Interviewer: The target is large ribosomal subunit protein uL24 from Alkaliphilus oremlandii: MHVKKGDTVVVITGKDKGKKGKVLQVLPKKNRVIVEGVAMVTKHQKPNQQMQQGGRIEQEAAIDASNVMIWDKKANQGVRVGYKLENGKKVRVSKKTGEVID

The starting binder is a nanobody, numbered sequentially rather than by antibody convention: QVQLVESGGGLVQPGGSLRLSCAASRSISSFRYMGWYRQAPGKERESVASHDGDDRTEYADSVKGRFTISRDNAKNTVYLQMNSLKPEDTAVYYCTTYDADVLRSSWGQGTQVTVSS

Where does it sit?

Designer: On a lysine-rich, largely stranded surface around target K20, W71 and N76. Binder Y33 and Y98 lie against W71, while binder Y37, T96 and W107 gather around N76. Every structure and outcome here is a computed prediction, not a laboratory measurement.

Interviewer: What does the first substitution, T96H, do?

Designer: Predicted binding is much weaker. In CDR3, threonine touches and hydrogen-bonds to target N76. The histidine variant has no reliable placement, perhaps because its ring crowds that asparagine.

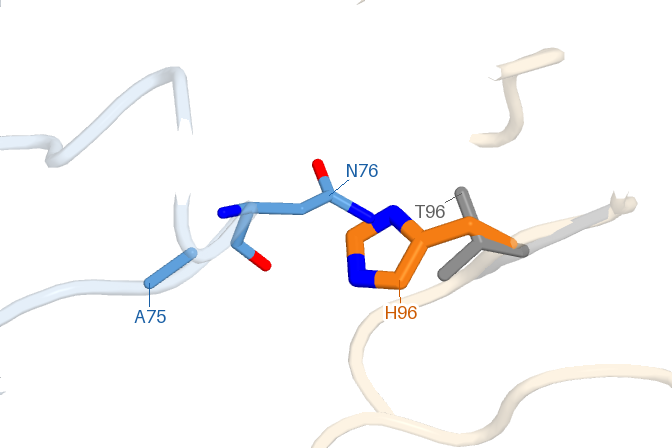
T96H overlaid on the earlier pose, with the old side chain gray, the new orange, and target A75 and N76 blue. Throughout, dashed lines are the polar contacts of just the one model drawn; the discussion ignores those that don't recur across predictions.

Interviewer: And Y98N, also in CDR3?

Designer: The calculation strongly disfavors it. Tyrosine covers target V10, W71 and Q77. Small, polar asparagine probably cannot replace that broad surface, and no convincing complex emerges.

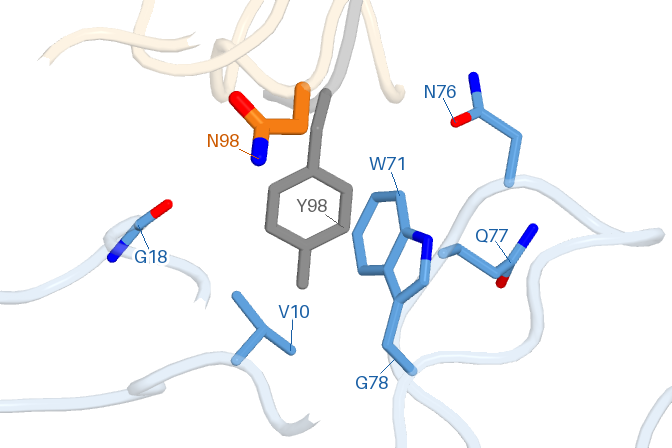
Y98N on the earlier pose, near target V10, W71 and Q77.

Interviewer: What about R32S, D54H and Y98R together?

Designer: That is a far poorer predicted binder, with no settled pose. Binder R32 originally rests against target G18 and K19, and binder D54 grazes K19. Losing the ring at 98 may matter, but the effects are inseparable.

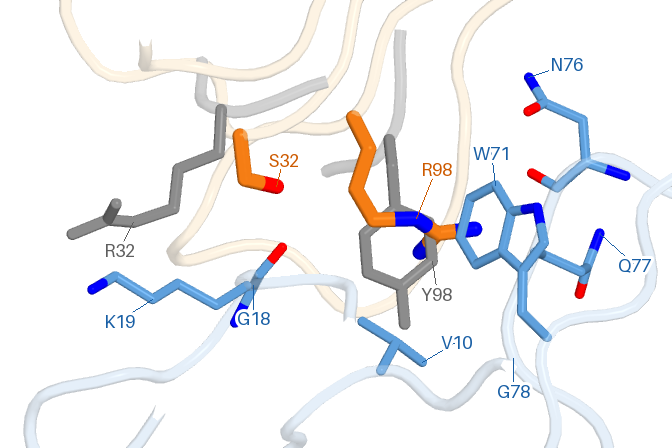
Y98R and R32S on the earlier pose, near target G18, K19 and W71.

Interviewer: How does Y33F fare, in CDR1?

Designer: Predicted binding is stronger, making this the incumbent. Phenylalanine keeps the packing against target K20 and W71, and its link to target N76 is a backbone hydrogen bond. Binder A100 loosens from target K17. The hydroxyl seems dispensable in this setting.

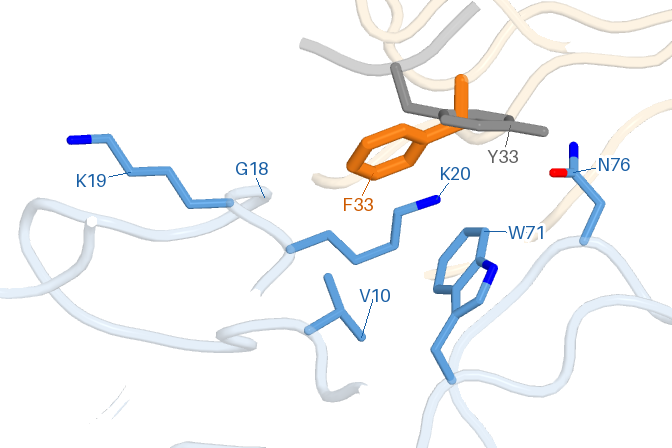
Y33F beside target K20, W71 and N76.

Interviewer: Building on F33, what of F33L, D101Y and S105G?

Designer: They are predicted to impair binding severely, leaving the pose uncertain. They remove the ring against target K20 and W71, an aspartate grazing target K17, and a serine bonded to target A75's backbone. No single substitution can be blamed.

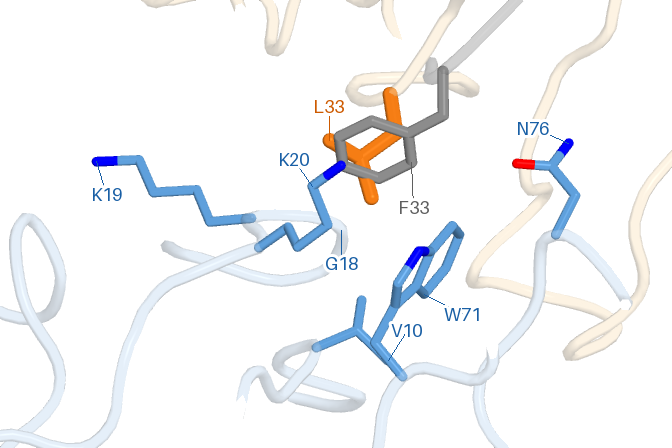
F33L beside target K20 and W71.

Interviewer: And E58W, in CDR2?

Designer: It is heavily disfavored by the calculation. The glutamate has no steady target contact and the variant cannot be placed reliably, so contacts offer no explanation.

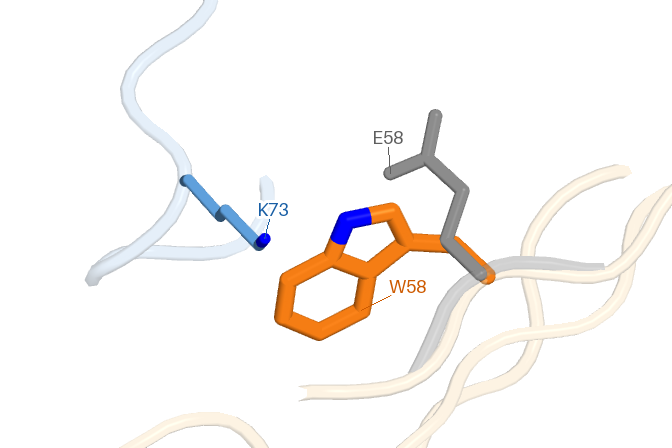
E58W on the earlier pose, near target K73.

Interviewer: The next step combines R32Q, Y98E and S105H. What happens?

Designer: Predicted binding is far weaker, without a dependable pose. Binder R32 only brushes target G18, but binder Y98 lies against target W71 and Q77, and binder S105 bonds to target A75 and Q77. Charge replacing the ring, or bulk replacing serine, could each hurt.

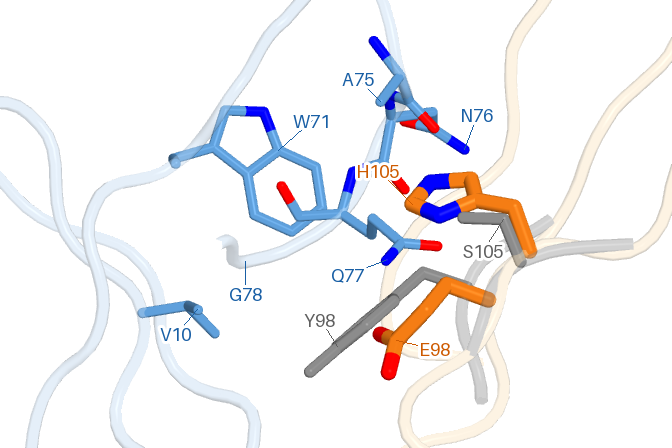
Y98E and S105H on the earlier pose, near target W71, A75 and Q77.

Interviewer: What about F33Y, T96S and L103Y?

Designer: The calculation strongly disfavors them and finds no clear placement. Serine lacks threonine's methyl beside target N76, and tyrosine may fit target I12 less neatly than leucine does. Neither effect can be separated from restoring tyrosine at 33.

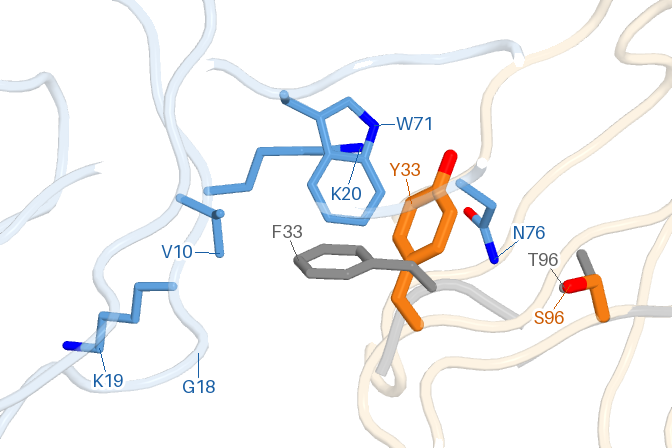
F33Y and T96S on the earlier pose, near target K20, W71 and N76.

Interviewer: And R32G, A100G and L103T?

Designer: They give a much poorer predicted binder, its pose unresolved. Binder R32 and A100 make only glancing contacts, while L103 meets target I12. The glycines might loosen the loops, and threonine offers less hydrophobic surface.

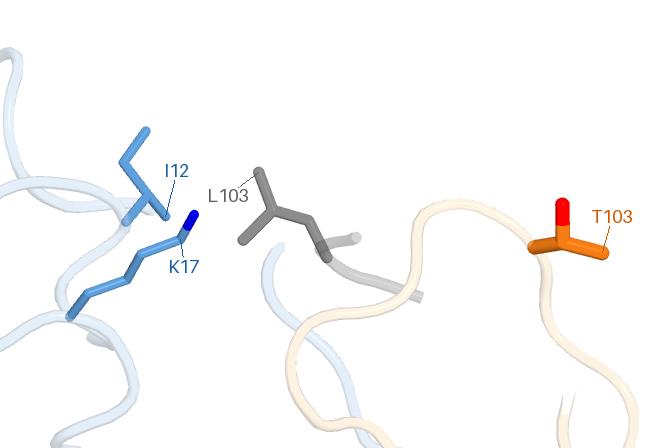
L103T on the earlier pose, near target I12 and K17.

Interviewer: How does Y98W compare?

Designer: Predicted binding is weaker. Tryptophan keeps target W71 and Q77 and reaches G78, and binder A100 regains target K17. However, backbone hydrogen bonds from binder F33 to target N76 and binder S105 to target Q77 disappear, suggesting the larger ring displaces its neighbors.

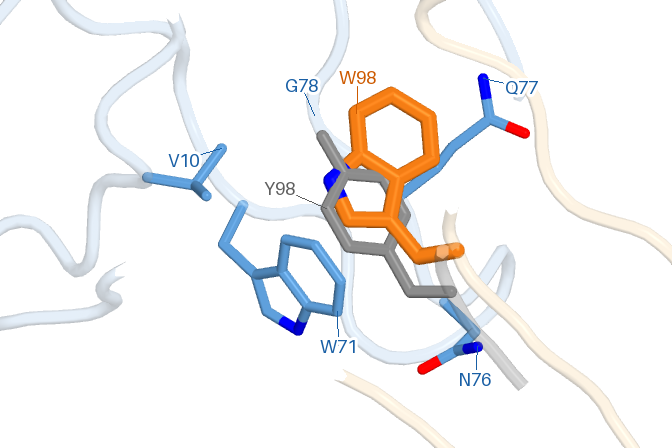
Y98W beside target W71, Q77 and G78.

Interviewer: What does D52A do, in CDR2?

Designer: It is predicted to impair binding greatly, with no trustworthy pose. The aspartate has no consistent target partner, so the cause is unclear.

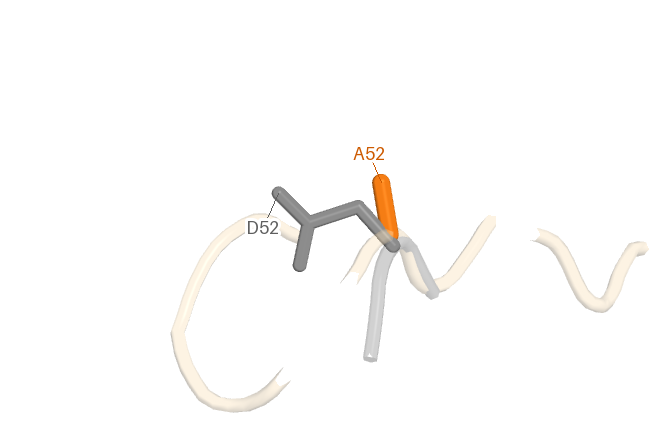
D52A on the earlier pose, with no target residue close enough to draw.

Interviewer: What about F31L, F33Y and D52E?

Designer: Predicted binding is much stronger, and all three enter the incumbent. Binder E52 forms a salt bridge with target K20, plausibly because glutamate reaches farther than aspartate. Y33 keeps phenylalanine's contacts and adds hydrogen bonds to the backbone of target G18 and K20. Binder Y98 regains target V10, while position 31 still lacks steady contact. Tyrosine lost to phenylalanine earlier, so its value may depend on its neighbors, but no substitution earns sole credit.

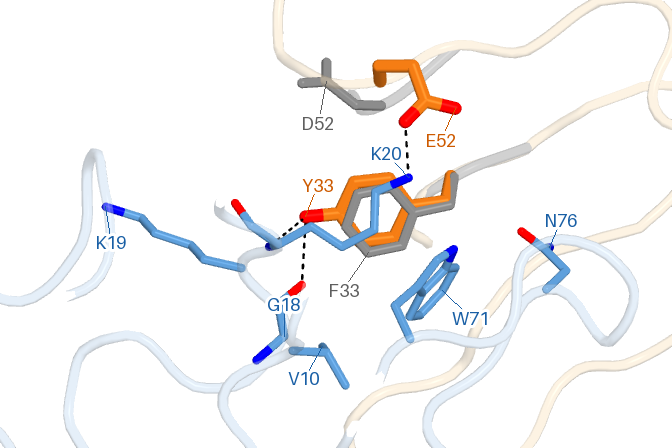
F33Y and D52E beside target G18, K20 and W71.

Interviewer: From that incumbent, what does E52T do?

Designer: The calculation strongly disfavors it. Short, neutral threonine cannot form the salt bridge to target K20, and the pose becomes uncertain, which supports a role for that charge pair.

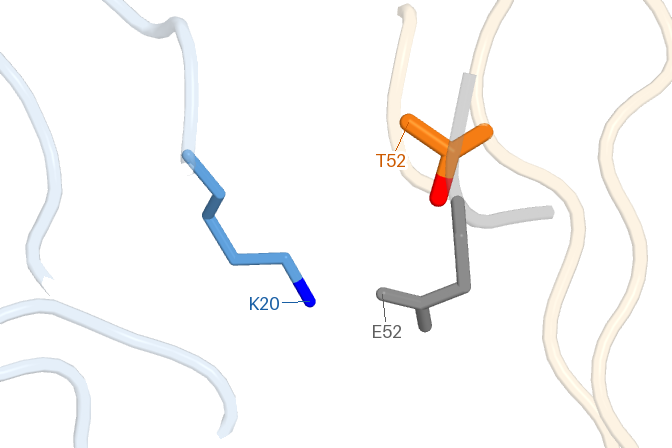
E52T on the earlier pose, near target K20.

Interviewer: And Y33H?

Designer: It is a poorer predicted binder. Histidine retains the packing and the bonds to target G18 and N76, but loses the one to target K20's backbone, perhaps through shorter reach. A new salt bridge from binder D101 to target K17 apparently does not compensate.

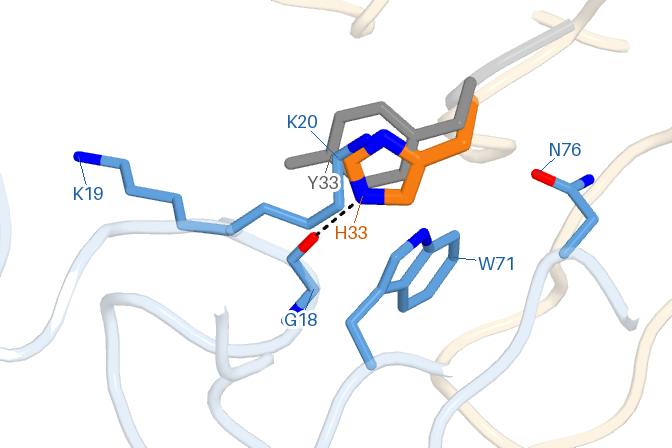
Y33H beside target G18, K20 and W71.

Interviewer: What follows from Y33T, D101Y and S105E?

Designer: Much weaker predicted binding, with no reliable placement. Threonine probably cannot span target K20 and W71 as tyrosine does, and glutamate may disrupt serine's bonds to target A75 and Q77. Binder D101 only skims target K17, though its share is unknown.

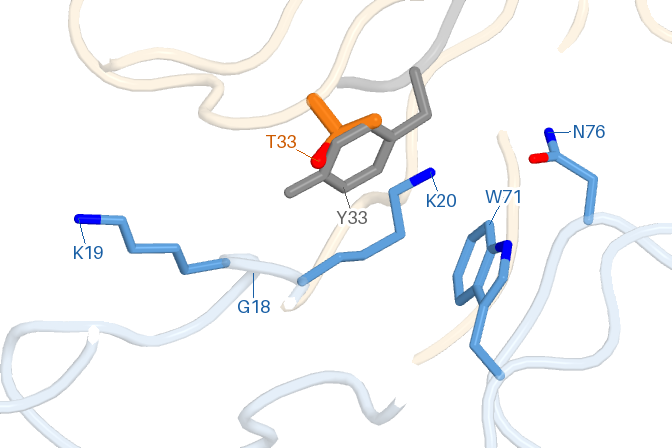
Y33T beside target K20 and W71.

Interviewer: How about R32E, in CDR1?

Designer: It is predicted to impair binding sharply. Arginine rests against target G18, and the glutamate variant finds no settled pose. An acid might seem suited to the nearby target lysines, so simple charge matching does not explain this.

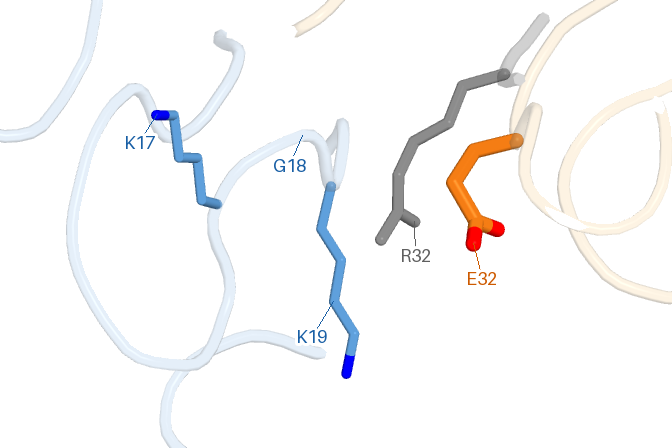
R32E on the earlier pose, near target K17, G18 and K19.

Interviewer: And E52Y, D101W and L103Q?

Designer: That step is heavily disfavored by the calculation, with no convincing complex. It removes the acid paired with target K20, adds bulk near target K17, and makes target I12's hydrophobic partner polar. Any of these could contribute.

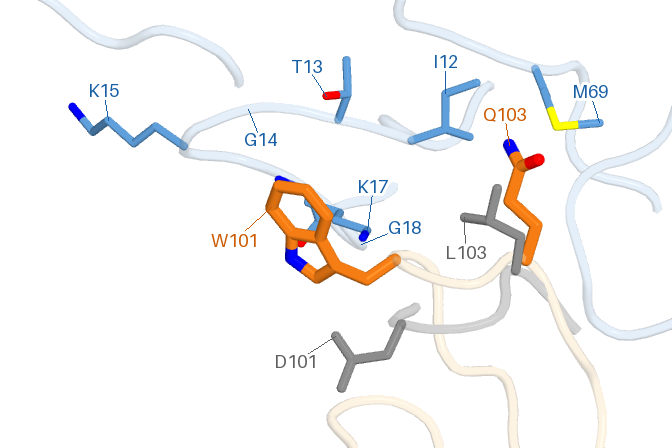
D101W and L103Q on the earlier pose, near target I12 and K17.

Interviewer: What does D101P do, in CDR3?

Designer: Predicted binding is essentially unchanged, so the incumbent keeps aspartate. Where aspartate grazes target K17, proline's backbone hydrogen-bonds to it, and binder L103 also touches that lysine. The extra contacts bring no evident gain.

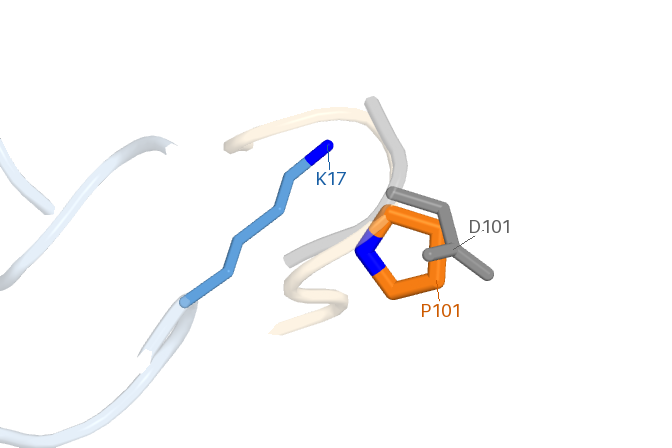
D101P beside target K17.

Interviewer: And Y33G?

Designer: It is a far poorer predicted binder. Glycine keeps only the backbone bond to target N76, and binder Y98 loses target V10. Binder D101 gains a salt bridge to target K17, but the missing ring and hydroxyl seem to matter more.

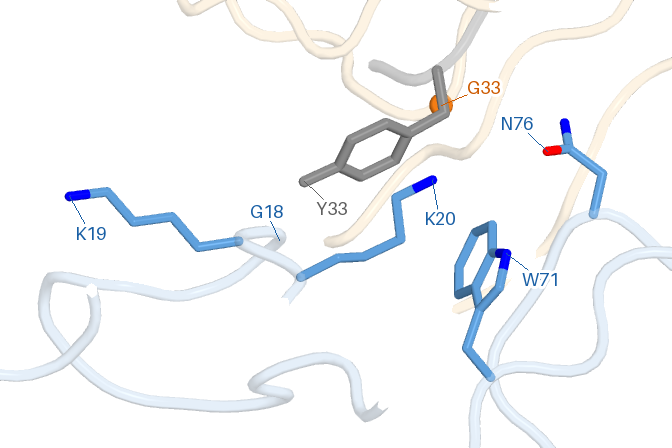
Y33G beside target K20, W71 and N76.

Interviewer: Which design comes out best overall?

Designer: The one carrying F31L and D52E, with position 33 back at tyrosine. Its predicted binding is much stronger than the start's, and its interface is modelled with confidence: QVQLVESGGGLVQPGGSLRLSCAASRSISSLRYMGWYRQAPGKERESVASHEGDDRTEYADSVKGRFTISRDNAKNTVYLQMNSLKPEDTAVYYCTTYDADVLRSSWGQGTQVTVSS

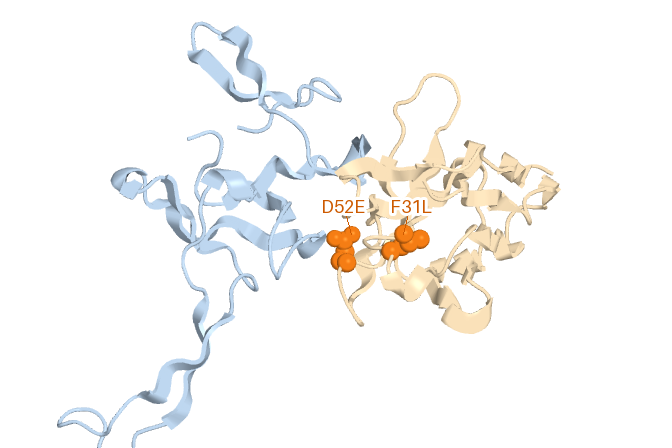
The final complex, with the target pale blue, the binder pale orange, and side chains differing from the start as orange spheres.

Interviewer: So what does this target want from a binder?

Designer: The predictions favor aromatic rings at binder 33 and 98 against target W71, and glutamate at 52 pairing with target K20. In the best design both rings are tyrosines, with Y33 also bonding to the target backbone.

Around target N76, they favor small, polar T96 and S105 on the binder, flanked by Y37 and W107. Binder L103 supplies a hydrophobic partner for target I12, and binder E44 pairs with target K74. Support is thinner for 103 and 105, which change only in combinations, and for those framework residues, which never change.

The predictions disfavor shrinking the ring at 33, shrinking or enlarging the one at 98, histidine at 96, glutamate at 32 and losing the acid at 52. Position 101 tolerates proline, but E58W shows that a position without steady contact is not necessarily free to change.